# Shaping a nanobody against a DUF2093 protein

The target is a DUF2093 domain-containing protein from Alphaproteobacteria. Its site combines a helical stretch with neighbouring loops.

Target sequence: MNPPPRPHREAVLRYDTPDFDILQPGDFVRCAVSDRPIPLDRLHYWSVELQEAYAAPEYMTQRWVETREAGA

Starting nanobody: QLQLQESGPGLVKPSETLSLTCTVSGGSSSGSEIFWSWIRQPPGKGLEWIGHIDEYGDTEYNPSLENRVTISVDTSKNQFSLKLSSVTAADTAVYYCARLEYDLFTKRIPFYRGQGTLVTVSS

Predicted complex (target, then binder):
Amino acid sequence: MNPPPRPHREAVLRYDTPDFDILQPGDFVRCAVSDRPIPLDRLHYWSVELQEAYAAPEYMTQRWVETREAGA
Amino acid sequence: QLQLQESGPGLVKPSETLSLTCTVSGGSSSGSEIFWSWIRQPPGKGLEWIGHIDEYGDTEYNPSLENRVTISVDTSKNQFSLKLSSVTAADTAVYYCARLEYDLFTKRIPFYRGQGTLVTVSS
């Protein structure tokens, strides 16, 4: 008897170098800027410092720039 | 070593186009994705990302500015430029050019910027 297909689940990752570690299994994470889902096999951009993932380079650049001086 | 230097007029009249050029010299990197970026800091406020152009010539702009911004590159002169049209007093800021690098191996984003240039929008 085959179990029903599982729904898509958000993973919990620890972002590291050169790759991320999976803390809780899942199929995607969300972009910190756009809140769009990023399938794990298409995850290319993340920040170790901020522990965030990004769907595209423009979100990474904007987020990185705007956090550099906000707390200075 | 990498150096970035902004140049252009420090005073621009309202409704006109702000035009700046960044001259890049020195520096090298391998394994990094590079985003040639324009950033500004209005008086008393934090940094605002304007946009970038990548190594393939693809541009991305801050949605709040995208209808007024053009970023371009002149590789023969090692320069990239900003044009911001229809300026108002709200566009008065220190403008920086910057090189943001995504290091494919360390997953860090080194951020290298010029000294900045003040552009005042005034009659």
């Amino acid at each position: 008897m085959n179990p029903p297909p599982r729904p898509h689940r958000e993973a919990v990752l620890r972002y590291d170098t050169p790759d991320f570690d999976i803390l809780q299994p899942g199929d995607f994470v969300r972009c910190a800027v756009s809140d769009r889902p990023i399938p794990l096999d298409r995850l290319h951009y993340w920040s170790v410092e901020l522990q965030e993932a990004y769907a595209a380079p423009e979100y990474m650049t904007q987020r990185w720039v705007e956090t550099r001086e906000a707390g200075a | 070593q990498l150096q970035l230097q902004e140049s252009g007029p420090g005073l621009v009249k309202p409704s006109e186009t702000l035009s700046l050029t960044c001259t890049v010299s020195g520096g090298s990197s391998s394994g990094s994705e590079i985003f040639w970026s324009w950033i500004r800091q209005p008086p008393g406020k934090g940094l605002e990302w304007i946009g970038h152009i990548d190594e393939y010539g693809d541009t991305e702009y801050n949605p709040s500015l995208e209808n007024r911004v053009t970023i371009s590159v002149d590789t023969s002169k090692n320069q990239f430029s900003l044009k911001l049209s229809s300026v108002t007093a709200a566009d008065t800021a220190v403008y920086y050019c910057a090189r943001l690098e995504y290091d494919l191996f360390t997953k860090r984003i080194p951020f290298y910027r010029g000294q900045g240039t003040l552009v005042t929008v005034s009659s």

The target's helix presents Glu58, Met60, Thr61, Trp64 and Val65, while its loops supply Thr17, Pro18, His44, Tyr45 and Trp46. Numbering runs sequentially along each chain, without an antibody scheme, and every change is in the binder. All structures and outcomes are computed predictions, untested by experiment.

## CDR3 and its neighbours in CDR1 and CDR2

Q: In round 1, does p.Pro110Ser retain, exceed or fall short of the starting design's predicted binding?

A: It far exceeds it and becomes the current lead. Neither proline nor serine here touches the target steadily. Nearby, binder Leu100 and Phe111 gain packing against target Trp64, and binder Leu104 meets target Tyr45, although binder Ile109 loses its backbone hydrogen bond to Trp64. Removing proline's rigid ring may let CDR3 settle more closely.

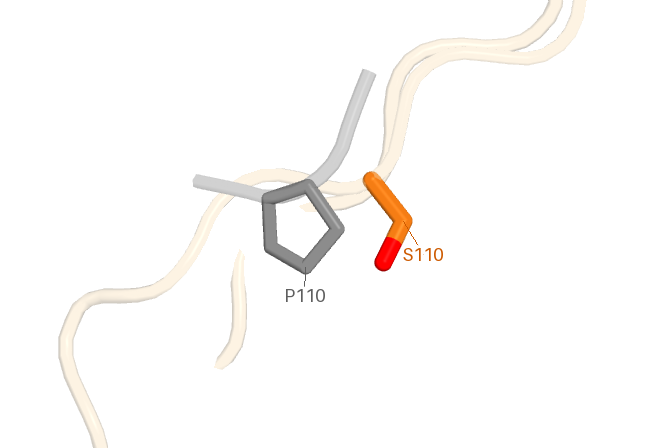
The p.Pro110Ser change, old side chain gray and new orange, with no target residue (blue in other close-ups) near enough to draw. Throughout, dashed lines are the polar contacts of just the one model drawn; some don't hold up in repeat predictions, and the text doesn't count them.

Q: In round 2, does p.Leu104Val tighten or loosen the modelled complex?

A: It loosens the modelled complex, so leucine stays. Leucine rests against target Tyr45, whereas valine only grazes target His44, and binder Leu100 loses contact with target Thr61. The shorter side chain probably lacks the reach.

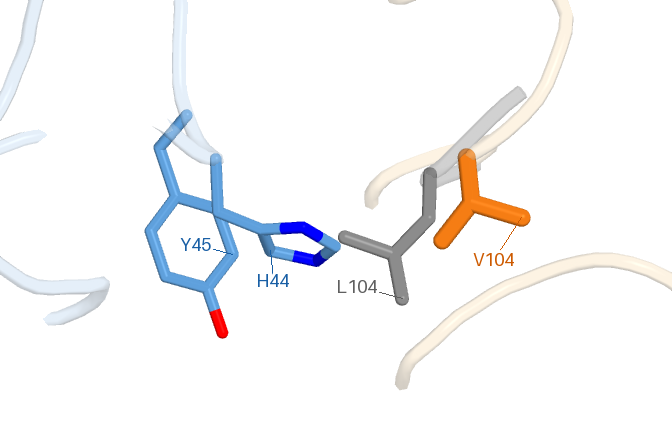
The p.Leu104Val change beside target His44 and Tyr45.

Q: In round 3, would p.His52Lys with p.Leu104Tyr be expected to mature affinity?

A: No, predicted affinity erodes sharply, and both are dropped. In the current lead, His52 of CDR2 lies against target Glu58 and Thr61 and hydrogen-bonds to the latter, while binder Leu104 touches target Tyr45. The variant cannot be placed reliably on the target. Lysine might seem to suit a nearby glutamate, but it may replace a compact, hydrogen-bonding ring poorly. The tyrosine could also be responsible.

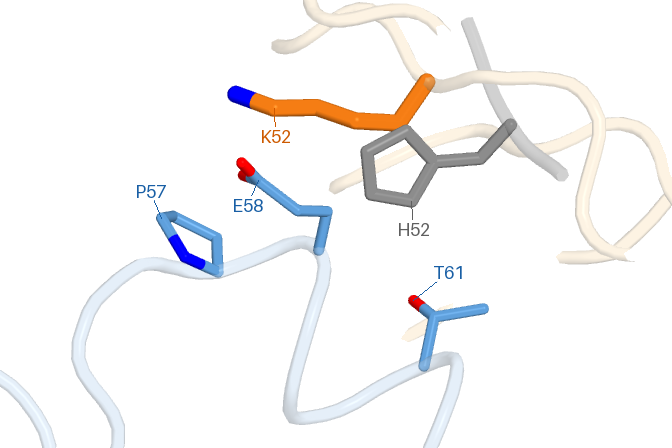
The p.His52Lys change near target Pro57, Glu58 and Thr61.

Q: In round 4, would p.Glu33Ser with p.Tyr102Leu disrupt predicted binding?

A: Yes, predicted binding is severely disrupted, and the current lead stands. Binder Glu33 packs against and hydrogen-bonds to target Tyr45. Binder Tyr102 contacts target Tyr45 and Met60 and hydrogen-bonds to the backbone of target Trp46. No dependable arrangement emerges for the variant. Both changes plausibly weaken the hold on the same target loop, though this round cannot separate them.

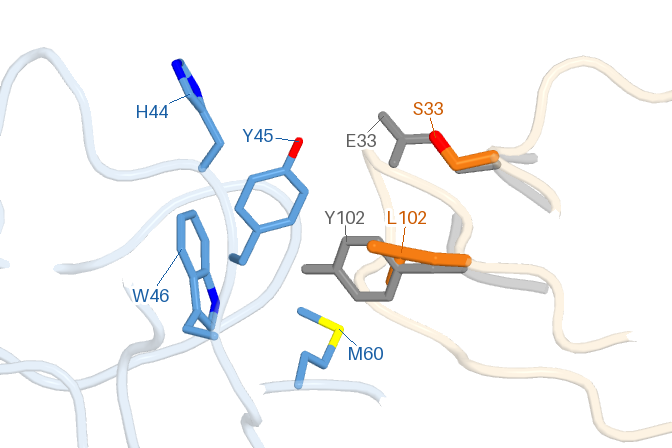
The p.Tyr102Leu and p.Glu33Ser changes with target His44, Tyr45, Trp46 and Met60.

Q: If the current lead acquires p.Tyr102Val in round 5, which way does predicted binding move?

A: Steeply downward, most likely, so tyrosine stays. The modelled complex becomes uncertain after this change alone. Valine, like leucine, has neither the ring that spans target Tyr45 and Met60 nor a hydroxyl for the target's backbone, suggesting that hydrophobicity is not enough here.

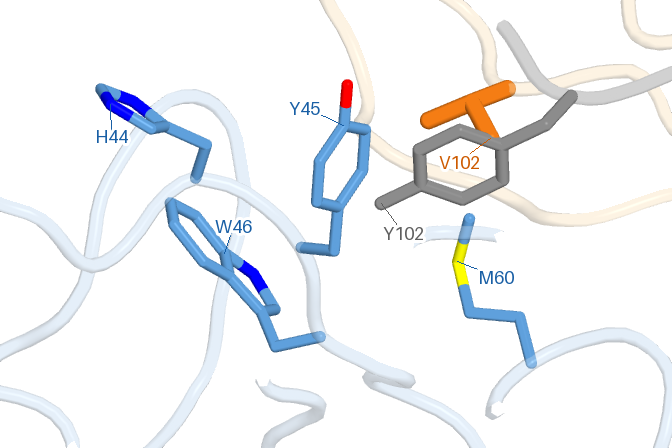
The p.Tyr102Val change with target His44, Tyr45, Trp46 and Met60.

Q: In round 6, does p.Phe105Met retain, exceed or fall short of the current lead's predicted binding?

A: It roughly retains it and is not adopted. Phenylalanine only brushes target Pro18, and methionine brushes target Thr17 and Pro18. Such a peripheral position seems to accept either nonpolar side chain.

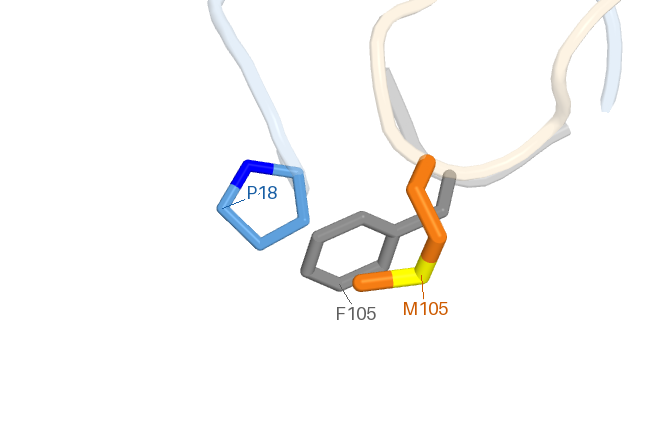
The p.Phe105Met change beside target Pro18.

## CDR1 and CDR3 around the target helix

Q: In round 7, does p.Glu33Phe with p.Phe35Met tighten or loosen the modelled complex?

A: It loosens it greatly in the model, and neither is kept. In the current lead, Glu33 hydrogen-bonds to target Tyr45, and Phe35 sits against target Pro57 and Thr61. The variant has no trustworthy placement. Phenylalanine cannot supply glutamate's hydrogen bond, and methionine lacks a flat ring, so either loss could matter.

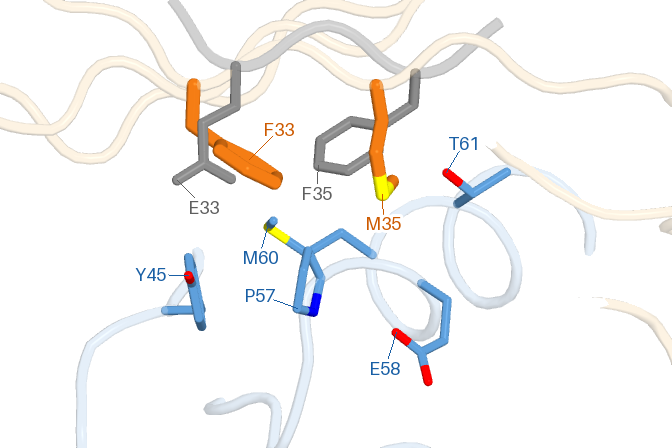
The p.Phe35Met and p.Glu33Phe changes with target Tyr45, Pro57, Glu58, Met60 and Thr61.

Q: In round 8, would p.Phe35Leu with p.Lys107Met be expected to mature affinity?

A: No, predicted affinity falls heavily, and the pair is discarded. Binder Phe35 normally meets the helix, while binder Lys107 lies along target Thr17 and Trp46. The new contacts are too uncertain to read. Losing the aromatic ring, the charged tip or both may be the cause.

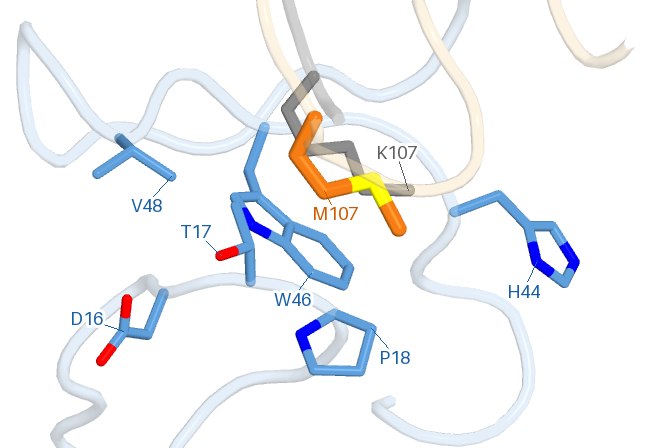
The p.Lys107Met change among target Asp16, Thr17, Pro18, His44, Trp46 and Val48.

Q: In round 9, would p.Trp36Leu with p.Phe111Ser disrupt predicted binding?

A: No, predicted binding improves, and both join the current lead. Binder position 36 has no steady target contact before or after. Serine at 111 touches target Trp64 as phenylalanine does, and binder Leu47 loses its contact with target Val65. These contacts do not explain the gain, and neither change can be credited alone.

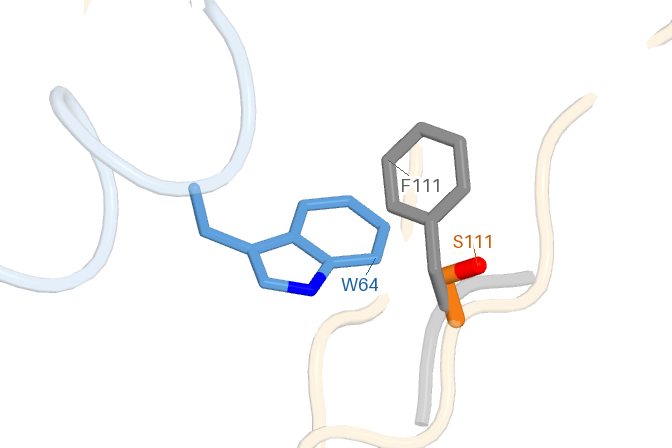
The p.Phe111Ser change beside target Trp64.

Q: If the current lead acquires p.Leu100Asn and p.Ile109Ala in round 10, where does predicted binding go?

A: Far downward, most likely, so neither is carried forward. Binder Leu100 covers target Thr61 and Trp64, and binder Ile109 covers target Met60 and Trp64. The variant finds no convincing fit. Making one side chain polar and truncating the other probably leaves this largely hydrophobic face poorly covered.

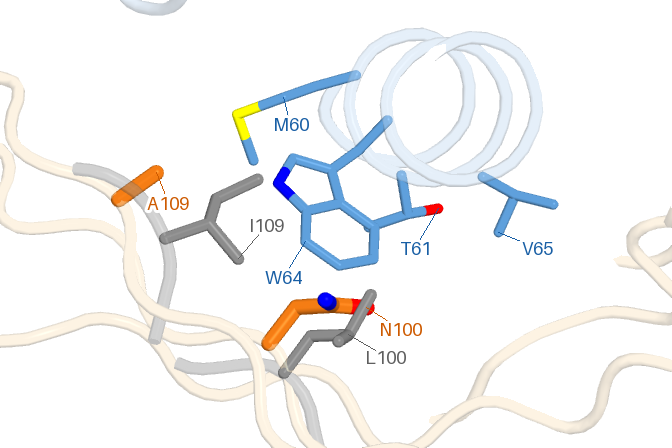
The p.Leu100Asn and p.Ile109Ala changes with target Met60, Thr61, Trp64 and Val65.

Q: In round 11, does p.Phe35Trp with p.Ser111Arg retain, exceed or fall short of the current lead's predicted binding?

A: It falls far short and is set aside. Binder Phe35 contacts target Pro57 and Thr61, and binder Ser111 contacts target Trp64, but their replacements cannot be located with confidence. Both are larger, so crowding is possible, and arginine also adds a charge.

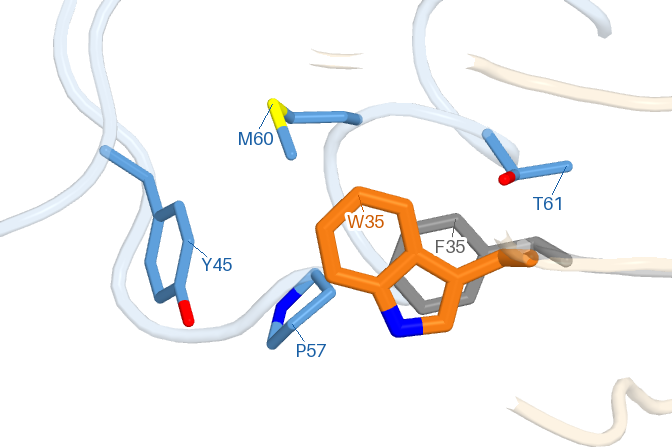
The p.Phe35Trp change with target Tyr45, Pro57, Met60 and Thr61.

Q: In round 12, does p.Phe35Ile with p.Ser111Arg tighten or loosen the modelled complex?

A: The modelled complex loosens greatly, and the current lead stands. The same helix contacts are at stake, and placement is again unreliable. Branched isoleucine may fit target Pro57 less well than a ring does. However, arginine appears in both this round and the previous one and could account for both results.

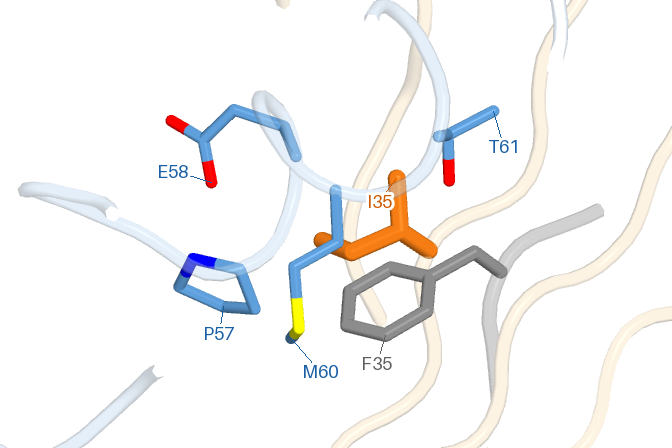
The p.Phe35Ile change with target Pro57, Glu58, Met60 and Thr61.

## CDR2 and the CDR3 contacts near target Trp64

Q: In round 13, would p.Glu60Tyr be expected to mature affinity?

A: Yes, predicted affinity rises, and this becomes the current lead. Binder Glu60 holds a negative charge close to target Glu58. Tyrosine keeps the packing there without the charge, and binder framework residue Trp49 gains packing against target Glu66. Relief of repulsion is the likely reason.

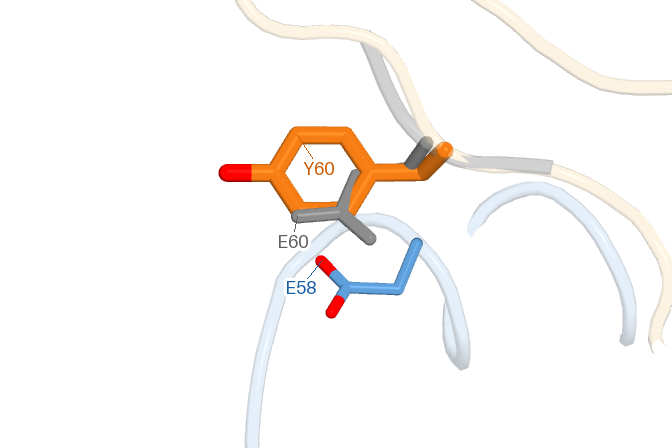
The p.Glu60Tyr change beside target Glu58.

Q: In round 14, would p.Leu104Tyr with p.Ser111Leu disrupt predicted binding?

A: Yes, predicted binding weakens, and both are dropped. Binder position 104 now lacks steady target contact with either side chain. Leucine at 111 still touches target Trp64, but binder Leu100 loses that partner, and binder Trp49 loses a hydrogen bond to target Thr61. Added bulk at 111 may displace its neighbours, though the tyrosine could contribute.

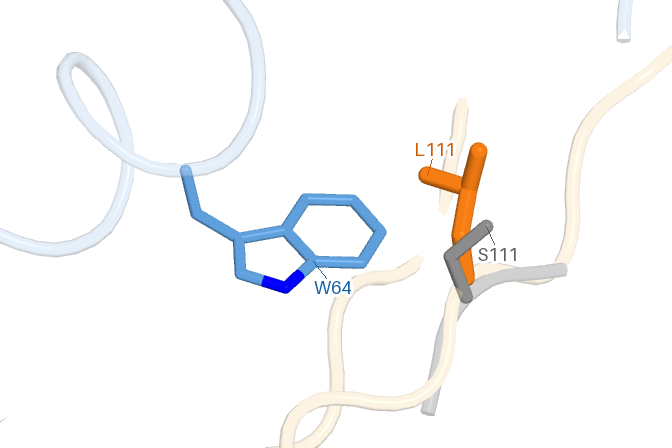
The p.Ser111Leu change beside target Trp64.

Q: If the current lead acquires p.Tyr56Asp in round 15, which way does predicted binding move?

A: Probably nowhere, and tyrosine stays. Neither residue contacts the target steadily, which may be why such different chemistry makes so little difference.

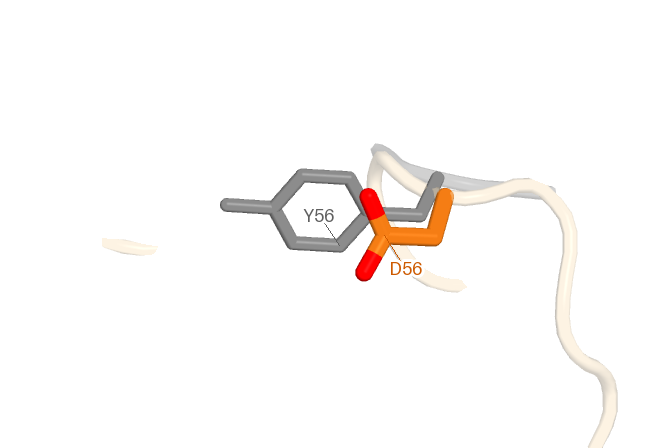
The p.Tyr56Asp change, with no target residue near enough to draw.

Q: In round 16, does p.Lys107Arg with p.Ile109Trp retain, exceed or fall short of the current lead's predicted binding?

A: It about retains it, and the pair is not adopted. Arginine keeps lysine's contacts with target Thr17, Trp46 and the His44 backbone, adding target Val48 and a hydrogen bond to the backbone of target Pro18. Tryptophan keeps target Met60 and Trp64 and reaches target Thr61. However, binder Trp49 trades its hydrogen bond to Thr61 for packing, binder His52 loses its bond there, and binder Phe35 loses contact with that threonine. Gains and losses appear to cancel.

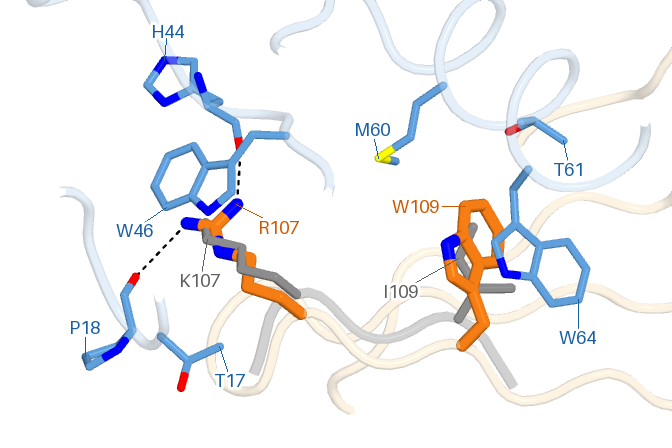
The p.Lys107Arg and p.Ile109Trp changes with target Thr17, Pro18, His44, Trp46, Met60, Thr61 and Trp64.

## The whole interface

The best design comes from round 13 and carries p.Trp36Leu, p.Glu60Tyr, p.Pro110Ser and p.Phe111Ser. It is predicted to bind far better than the start, with a confidently modelled interface.

Final nanobody: QLQLQESGPGLVKPSETLSLTCTVSGGSSSGSEIFLSWIRQPPGKGLEWIGHIDEYGDTYYNPSLENRVTISVDTSKNQFSLKLSSVTAADTAVYYCARLEYDLFTKRISSYRGQGTLVTVSS

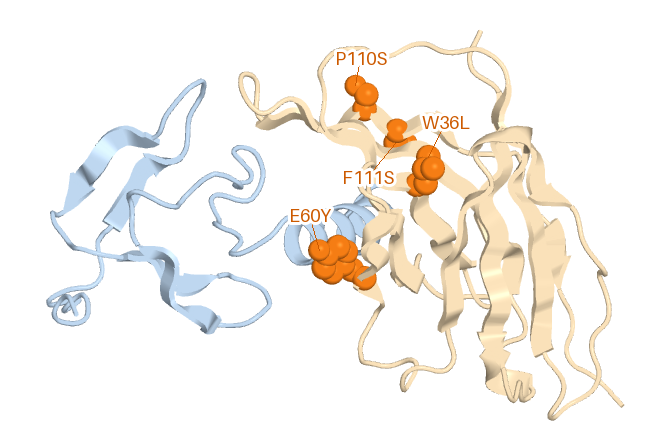
The final complex, target pale blue and binder pale orange, with side chains that differ from the start as orange spheres.

At the target's loops, the predictions favor an aromatic, hydrogen-bonding tyrosine at binder position 102, supported by binder Glu33 and a long, basic side chain at 107. Along the helix, they favor binder Phe35, hydrogen-bonding His52 and substantial hydrophobic side chains at 100 and 109, with framework Ile39 and Trp49 adding contact. Of these preferences, only Tyr102 is isolated by a single change.

The predictions also favor serine over proline at binder position 110 and neutral tyrosine at 60, opposite target Glu58. They count against an acid at 60 and an aliphatic replacement at 102. More tentatively, because those changes come in pairs, they discourage replacing Phe35, stripping hydrophobic bulk from 100 and 109, or enlarging Ser111.